The target is a response regulatory domain-containing protein from Marispirochaeta.

Target sequence: MNSEGQKVILVCDDEDLMRQVAGSILERAGYAVLHAAGGEEAVLTYQRKSPEVDLVLMDLSMPEESGLDVFRRLKACDAKVRVLFSSGFQNDERLETALREGALGFLQKPYTMDKMLRMVRKYV

Starting binder sequence: MKEFRKERRKEKREKIKAAKKEILDLFNERIEKIPISDDKKFYKILKFFKKKFKELEEEIKKQ

Folding the sequences together gives this model.
């Protein structure tokens, strides 16, 4: 939660359009949004902005560093980090591993504004 | 010679960034006008702008 009393969501996705789409939906709903285009930026941003970050919305399938690997790095920084994954494939073994390792849940792509907001609201 | 090529690459990246921003601004204008519960209209808009993004990237690749 930031100084204005808004819940803060860090959106990590290497696809510019999808990252901005997620940010726009969340901002419309009254969340503050931080952006990261990849794992390195996500970890640096989280380290700088924690404890303000209430939830990380993490894309699972990033080419340079998978969302699972980024999740593990985030947990090394903060064992209490709250991560909600997004993915195009529900039966991805990386997703199953992430959930076993403490990820909060899964938002399947393609998702709608209502579905994203209901899922985010569940965990913030 | 290297400085010339570096400056041309910087200009190209800024042009791409500006074009992407224009597409995103238009997307946001459309999304703000629909109810959050209107899944069909959201998907139609998203599909259209995904196509625009792909077309932009293909045009840049040709140049």
């Amino acid at each position: 939660m930031n100084s204005e009393g808004q819940k803060v969501i860090l959106v990590c996705d290497d696809e510019d359009l999808m990252r901005q789409v997620a940010g726009s939906i969340l901002e419309r709903a009254g969340y503050a949004v931080l952006h990261a285009a990849g794992g390195e930026e996500a970890v640096l941003t989280y380290q700088r902005k924690s404890p303000e970050v209430d939830l990380v919305l993490m894309d699972l399938s990033m080419p340079e560093e998978s969302g699972l690997d980024v999740f593990r790095r985030l947990k090394a920084c903060d064992a209490k980090v709250r991560v909600l994954f997004s993915s195009g494939f529900q039966n991805d073994e990386r997703l199953e591993t992430a959930l076993r390792e403490g990820a909060l849940g899964f938002l399947q792509k393609p998702y709608t504004m209502d579905k994203m907001l209901r899922m985010v609201r569940k965990y913030v | 010679m290297k400085e010339f090529r570096k400056e041309r690459r910087k200009e190209k990246r800024e042009k791409i960034k500006a074009a992407k921003k224009e597409i995103l601004d238009l997307f946001n204008e459309r999304i703000e006008k629909i109810p959050i519960s209107d899944d069909k209209k959201f998907y139609k808009i998203l599909k259209f702008f995904k196509k625009k993004f792909k077309e932009l990237e293909e045009e840049i690749k040709k140049q």

All structures and binding outcomes here are computational estimates, and none has been measured.

Problem: What does Y43F, in the binder's second helix, do to the starting design?

Solution: The mutation is predicted to be neutral. Y43 rests against target P110 and T112 and hydrogen-bonds to the P110 backbone. Phenylalanine lacks the hydroxyl and loses that bond, but keeps the packing and also meets target Y111. The bond appears dispensable, and the starting design remains the running best.

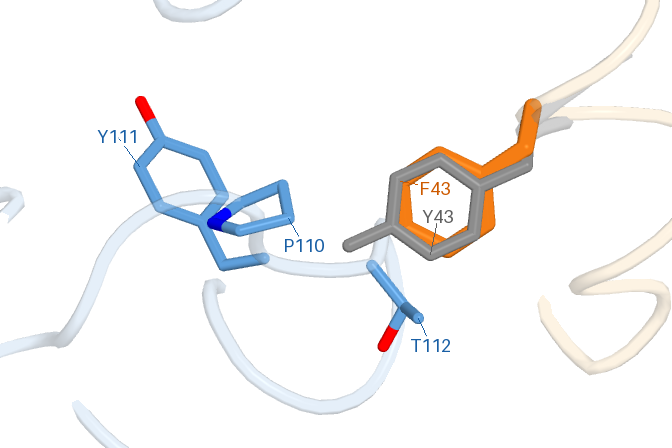
Y43F beside target P110, Y111 and T112, with the old side chain in gray, the new one in orange and the target's residues in blue. Each close-up shows one of several predicted models, with close polar atoms joined by dashes; only those that persist from model to model count as bonds in the text.

Problem: How does K20I, in the binder's first helix, compare with the running best?

Solution: It is inferior by the score. K20 forms a salt bridge with target D16, which uncharged isoleucine cannot make, and the variant has no reliably modelled position on the target. Losing the charge pair may contribute. K20 stays.

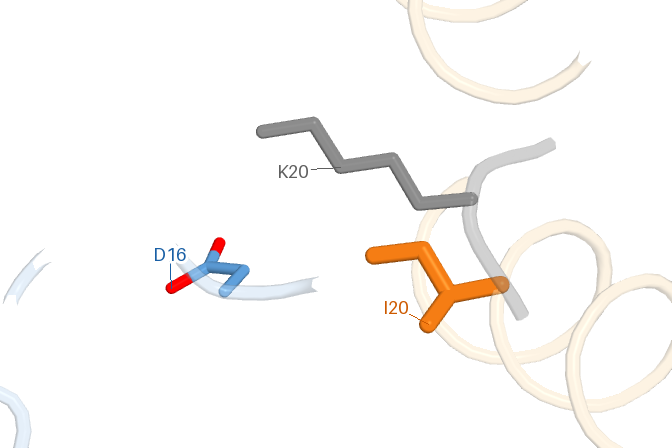
K20I shown with target D16.

Problem: What follows from I34E, in the loop between the binder's helices?

Solution: Predicted binding is far weaker, and the binder's placement becomes uncertain. I34 lies against target M113 while its backbone hydrogen-bonds to target R28. Glutamate has the same backbone atoms, so the likelier difficulty is a charged side chain beside nonpolar methionine. The mutation is dropped.

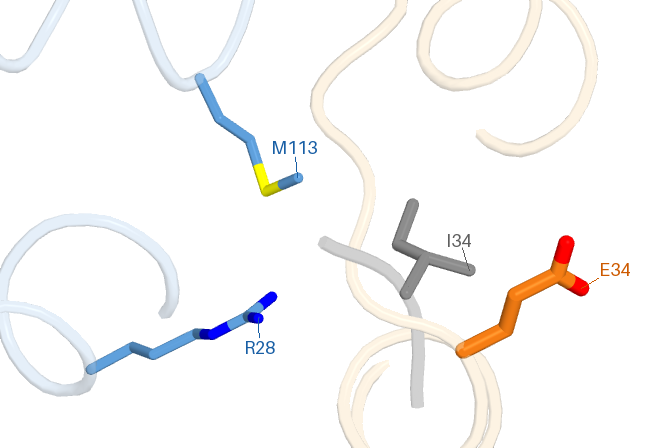
The I34E variant laid onto the earlier design's pose, with target R28 and M113.

Problem: What is the effect of F42A, in the binder's second helix?

Solution: The modelled interface deteriorates sharply. The F42 ring fits among target V21, I25, T112 and M113, bridging a largely hydrophobic patch. With alanine, no dependable arrangement of the complex emerges, probably because a methyl group leaves that space unfilled. F42 is retained.

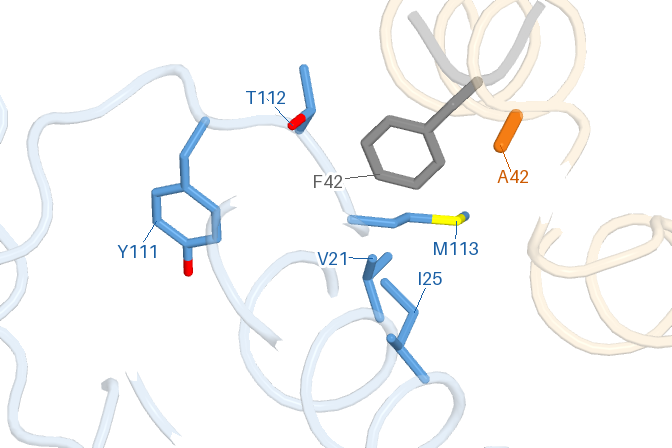
F42A with target V21, I25, Y111, T112 and M113.

Problem: How does the binder fare with I31W in its first helix?

Solution: This mutation is predicted to be strongly deleterious. I31 hydrogen-bonds to target R28 through its backbone, and the tryptophan variant cannot be placed with confidence. Losing isoleucine's side chain need not break a backbone bond, so one inference is that the bulky indole crowds the approach to the target. I31 stays.

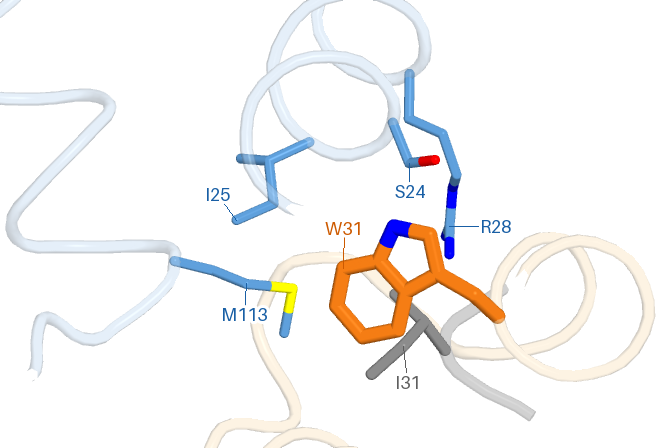
I31W with target S24, I25, R28 and M113.

Problem: What happens with Y43A in the binder's second helix?

Solution: Predicted binding is essentially unchanged. Alanine gives up both the hydrogen bond to the target P110 backbone and the packing against P110 and T112, making no consistent contact of its own. Taken with Y43F, this suggests that neither hydroxyl nor ring contributes much: a residue can touch the target without carrying the interface. The running best keeps Y43.

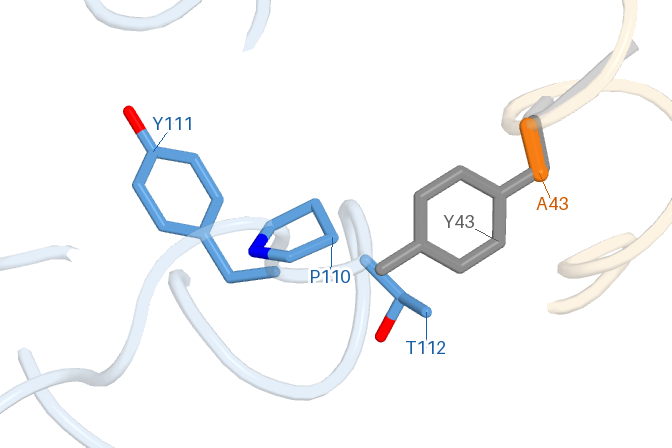
Y43A with target P110, Y111 and T112.

Problem: How does F49D, in the binder's second helix, affect the design?

Solution: The variant is far inferior by the score and has no well-defined binding position. F49 only grazes target L17, so its target contacts do not explain so large a loss. The ring may support the packing between the binder's own helices, which charged, helix-disfavoring aspartate could disturb. F49 is kept.

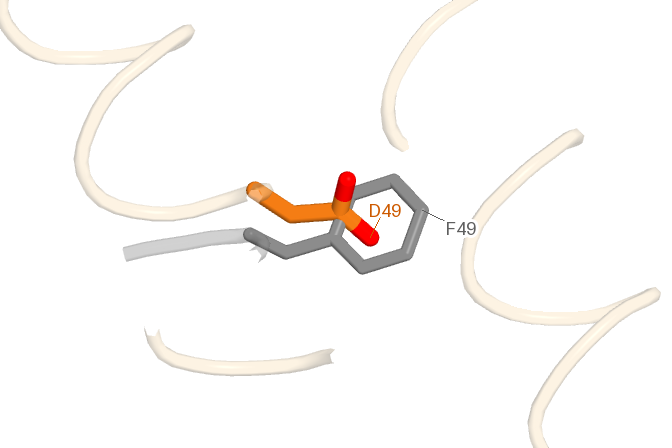
Close-up of F49D, with no target residue near enough to be drawn.

Problem: What does L46Q do in the binder's second helix?

Solution: Predicted binding is greatly reduced. L46 makes a hydrophobic contact with target V21, whereas the glutamine variant finds no convincing placement. Glutamine is similar in size to leucine, but its amide needs hydrogen-bonding partners that valine's side chain cannot offer, a plausible reason for the loss. L46 remains.

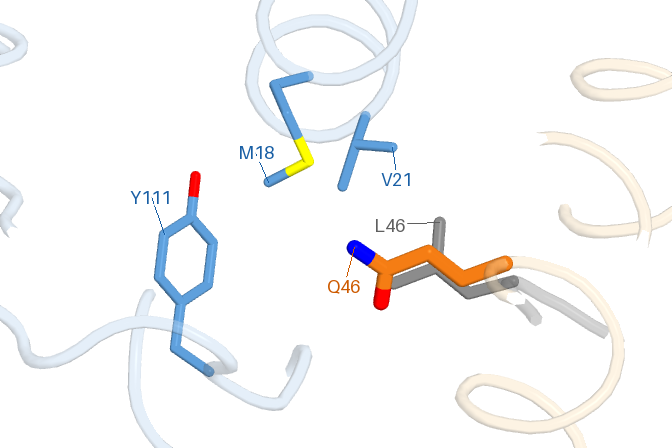
L46Q with target M18, V21 and Y111.

Problem: How does K20H, in the binder's first helix, perform?

Solution: Predicted binding is weaker. The salt bridge to target D16 gives way to a glancing contact, and binder F53 also leaves D16. New packing of binder I31 on target M113 and binder L46 on target M18 does not compensate. Histidine is mostly uncharged at neutral pH, so this result and K20I both suggest that lysine's charge helps in the starting design, which remains the running best.

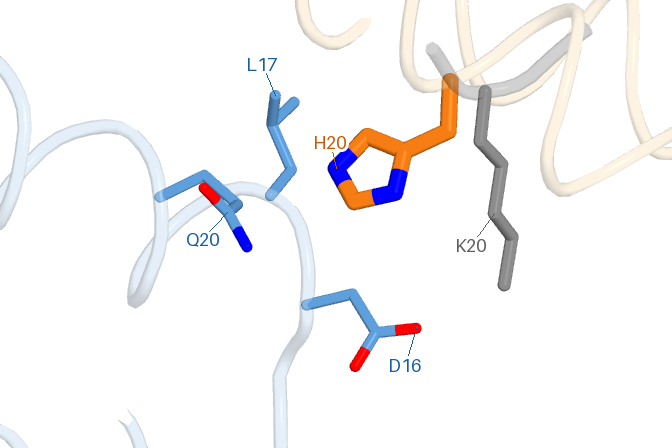
K20H with target D16, L17 and Q20.

Problem: What comes of F27V, in the binder's first helix?

Solution: The modelled interface improves. F27 leans on target V21, while the smaller valine meets target L17 instead. Binder L24 now reaches target D16, binder N28 gains a hydrogen bond to target Q20, and binder I31 settles against target S24. The K20 salt bridge is lost, as is the contact of binder I36 with target M113. Removing the ring may let the helix seat itself better, outweighing those losses. F27V is carried forward in the new running best.

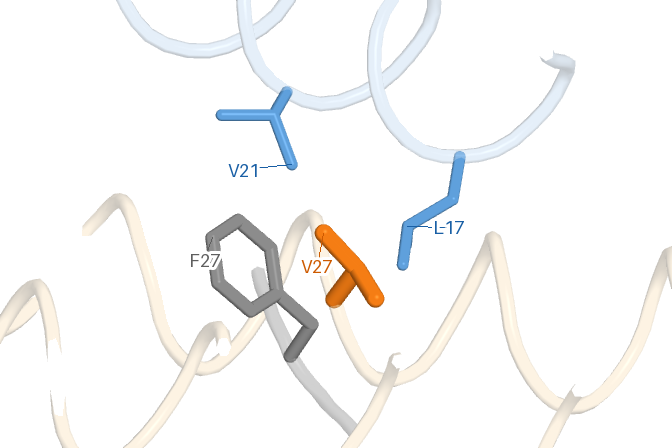
F27V with target L17 and V21.

Problem: What does F42W, in the second helix, do to the binder carrying F27V?

Solution: Predicted binding is much weaker. Tryptophan keeps the contacts with target V21, I25, T112 and M113, adds M18 and Y111, and hydrogen-bonds to the Y111 backbone. Around it, binder L46 gains target L17 and V21, and binder I31 trades target S24 for V21. Binder Y43 loses its packing on T112 and its hydrogen bond, which in the running best goes to the Y111 backbone. Together with F42A, this suggests a site sized for phenylalanine, where additional contacts need not mean a better fit. F42 stays.

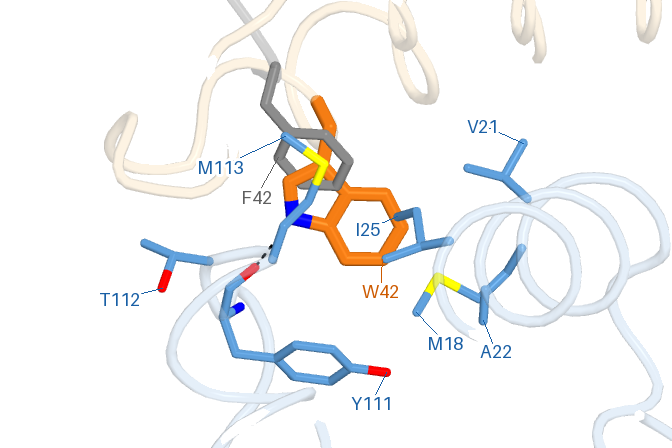
F42W with target M18, V21, A22, I25, Y111, T112 and M113.

Problem: How does K50Y, in the binder's second helix, measure up?

Solution: It is predicted to be deleterious. K50 lies against target L17. Tyrosine keeps that contact, adds target M18 and E15, and hydrogen-bonds to E15. Binder K54 also forms a salt bridge with E15, and binder L46 meets target V21. However, binder I31 leaves target S24 and binder F49 leaves L17. The ring may shift the binder unfavorably, though the contacts give no clear explanation. K50 is retained.

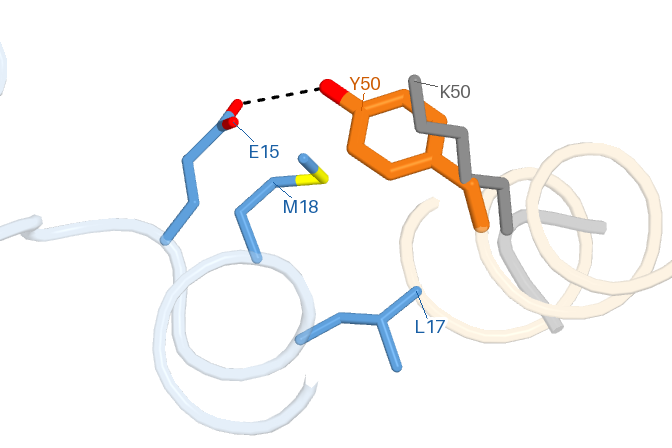
K50Y with target E15, L17 and M18.

Problem: What is the result of I36D, in the binder's loop?

Solution: The variant ranks far below the running best by the score. I36 nestles against target R28, D114 and L117, but with aspartate the complex has no trustworthy geometry. A carboxylate here would probably be repelled by D114 and make a poor partner for nonpolar L117. The mutation is discarded.

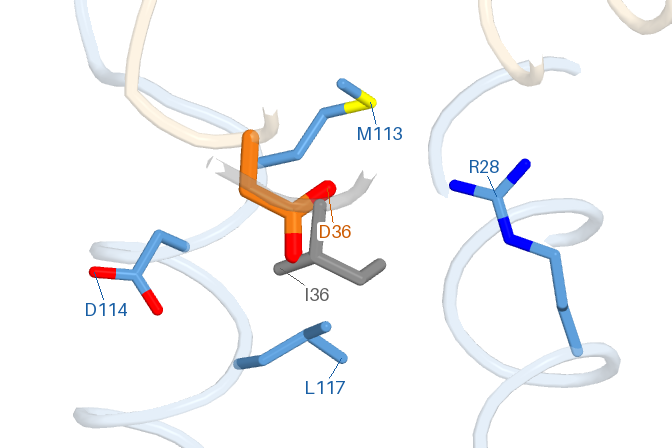
I36D with target R28, M113, D114 and L117.

Problem: How does F53E, in the binder's second helix, change things?

Solution: The modelled interface deteriorates markedly. F53 covers target L17, which glutamate scarcely reaches. Binder L46 picks up L17 and binder K50 forms a salt bridge with target E15, but the first helix loses the contacts of L24 with target D16, N28 with target Q20 and I31 with target S24. Losing hydrophobic cover while adding negative charge near target D16 is a likely cause. F53 stays.

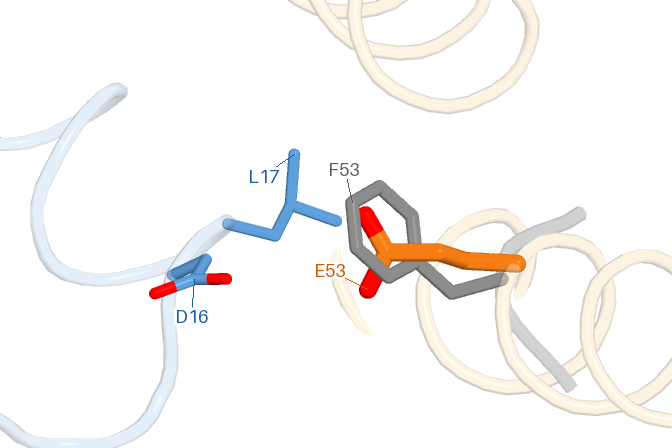
F53E with target D16 and L17.

Problem: What does N28A do in the binder's first helix?

Solution: The mutation is predicted to be beneficial. N28 hydrogen-bonds to target Q20 and S24 and packs against Q20, while alanine only brushes them. Binder L46 also loses its contact with target M18, so the contacts do not account for the gain. Alanine favors helices more than asparagine does, and exposed hydrogen bonds often add little because water competes for them; either could be at work. N28A joins F27V in the running best.

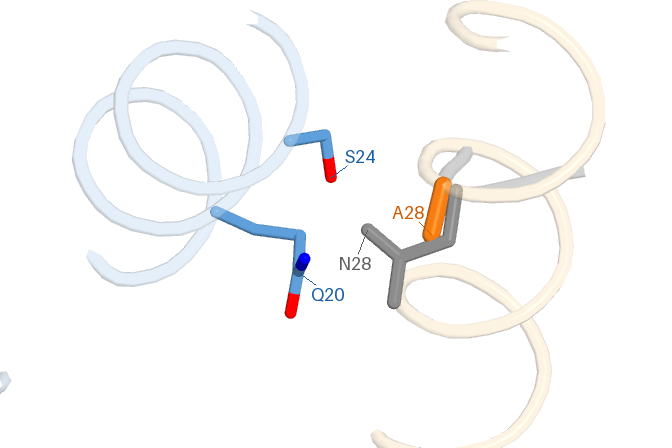
N28A with target Q20 and S24.

Problem: How does I34M, in the loop, affect the binder carrying F27V and N28A?

Solution: Predicted binding is reduced. Methionine preserves both the backbone hydrogen bond to target R28 and the packing on target M113. Binder I31 gains target V21 and binder I36 gains M113, while binder Y43 loses its bond to the target Y111 backbone and binder F53 comes away from target L17. Since glutamate also fares poorly here, isoleucine's compact, branched, nonpolar shape may hold the loop best. I34 is kept.

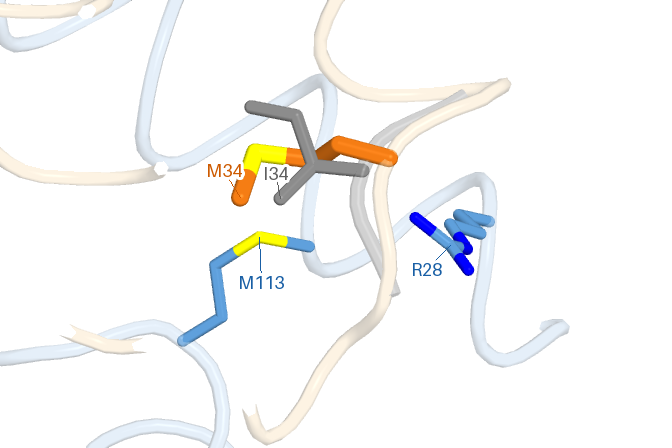
I34M with target R28 and M113.

Problem: What is the effect of I36E, in the binder's loop?

Solution: The variant is inferior by the score. Of isoleucine's packing against target R28, D114 and L117, glutamate retains only L117, and it brings its negative charge close to that of D114. As with I36D, repulsion and lost nonpolar packing are the probable causes. The running best keeps I36.

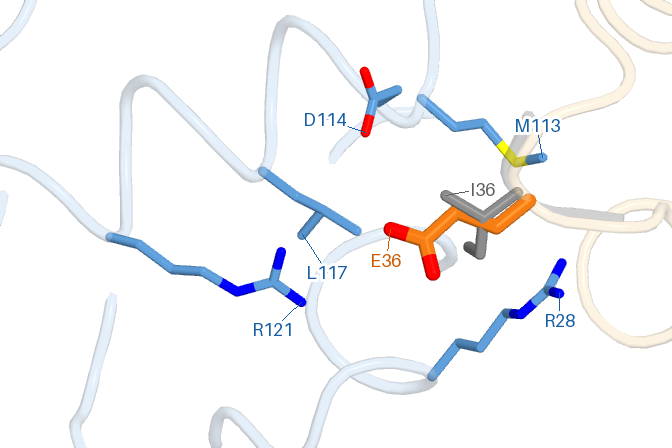
I36E with target R28, M113, D114, L117 and R121.

The best design overall carries F27V and N28A. It is far superior to the start by the score, and its interface is confidently modelled.

Final binder sequence: MKEFRKERRKEKREKIKAAKKEILDLVAERIEKIPISDDKKFYKILKFFKKKFKELEEEIKKQ

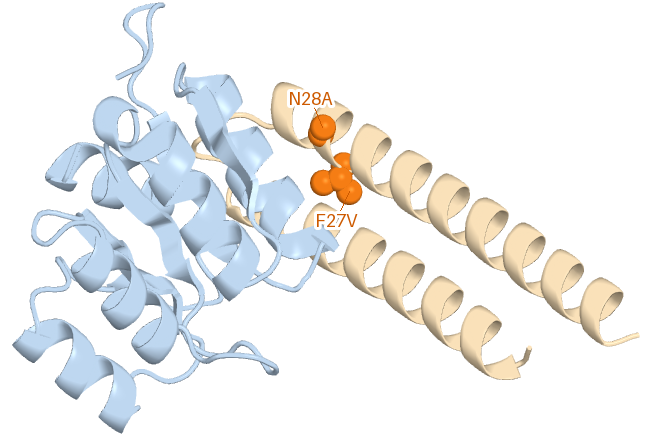
The whole final complex, with the target in pale blue, the binder in pale orange and the side chains that differ from the start as orange spheres.

For this target, the predictions favor well-fitted nonpolar side chains. Binder position 42 is best served by phenylalanine, set among target V21, I25, T112 and M113, with alanine apparently too small and tryptophan too large. In the loop, isoleucine suits position 34, against target M113, and position 36, against target R28, D114 and L117. Binder I31 lies along target S24 and I25, and the backbones of I31 and I34 hydrogen-bond to target R28. Target L17 is surrounded by binder L24, V27, F49, K50 and F53. Phenylalanine is favored at 49 and 53, lysine over tyrosine at 50, and leucine over glutamine at 46, even though L46 makes no steady target contact in the final model.

Smaller side chains are preferred on the binder's first helix, with valine at 27 and alanine at 28. Lysine outperforms the alternatives tried at binder position 20 in the starting design, though its salt bridge is absent from the final interface, and position 43 tolerates phenylalanine or alanine in the starting design. The predictions argue against acidic residues at binder positions 34, 36, 49 and 53, and against larger rings at 31 and 42. Extra hydrogen bonds and contacts do not by themselves ensure stronger predicted binding.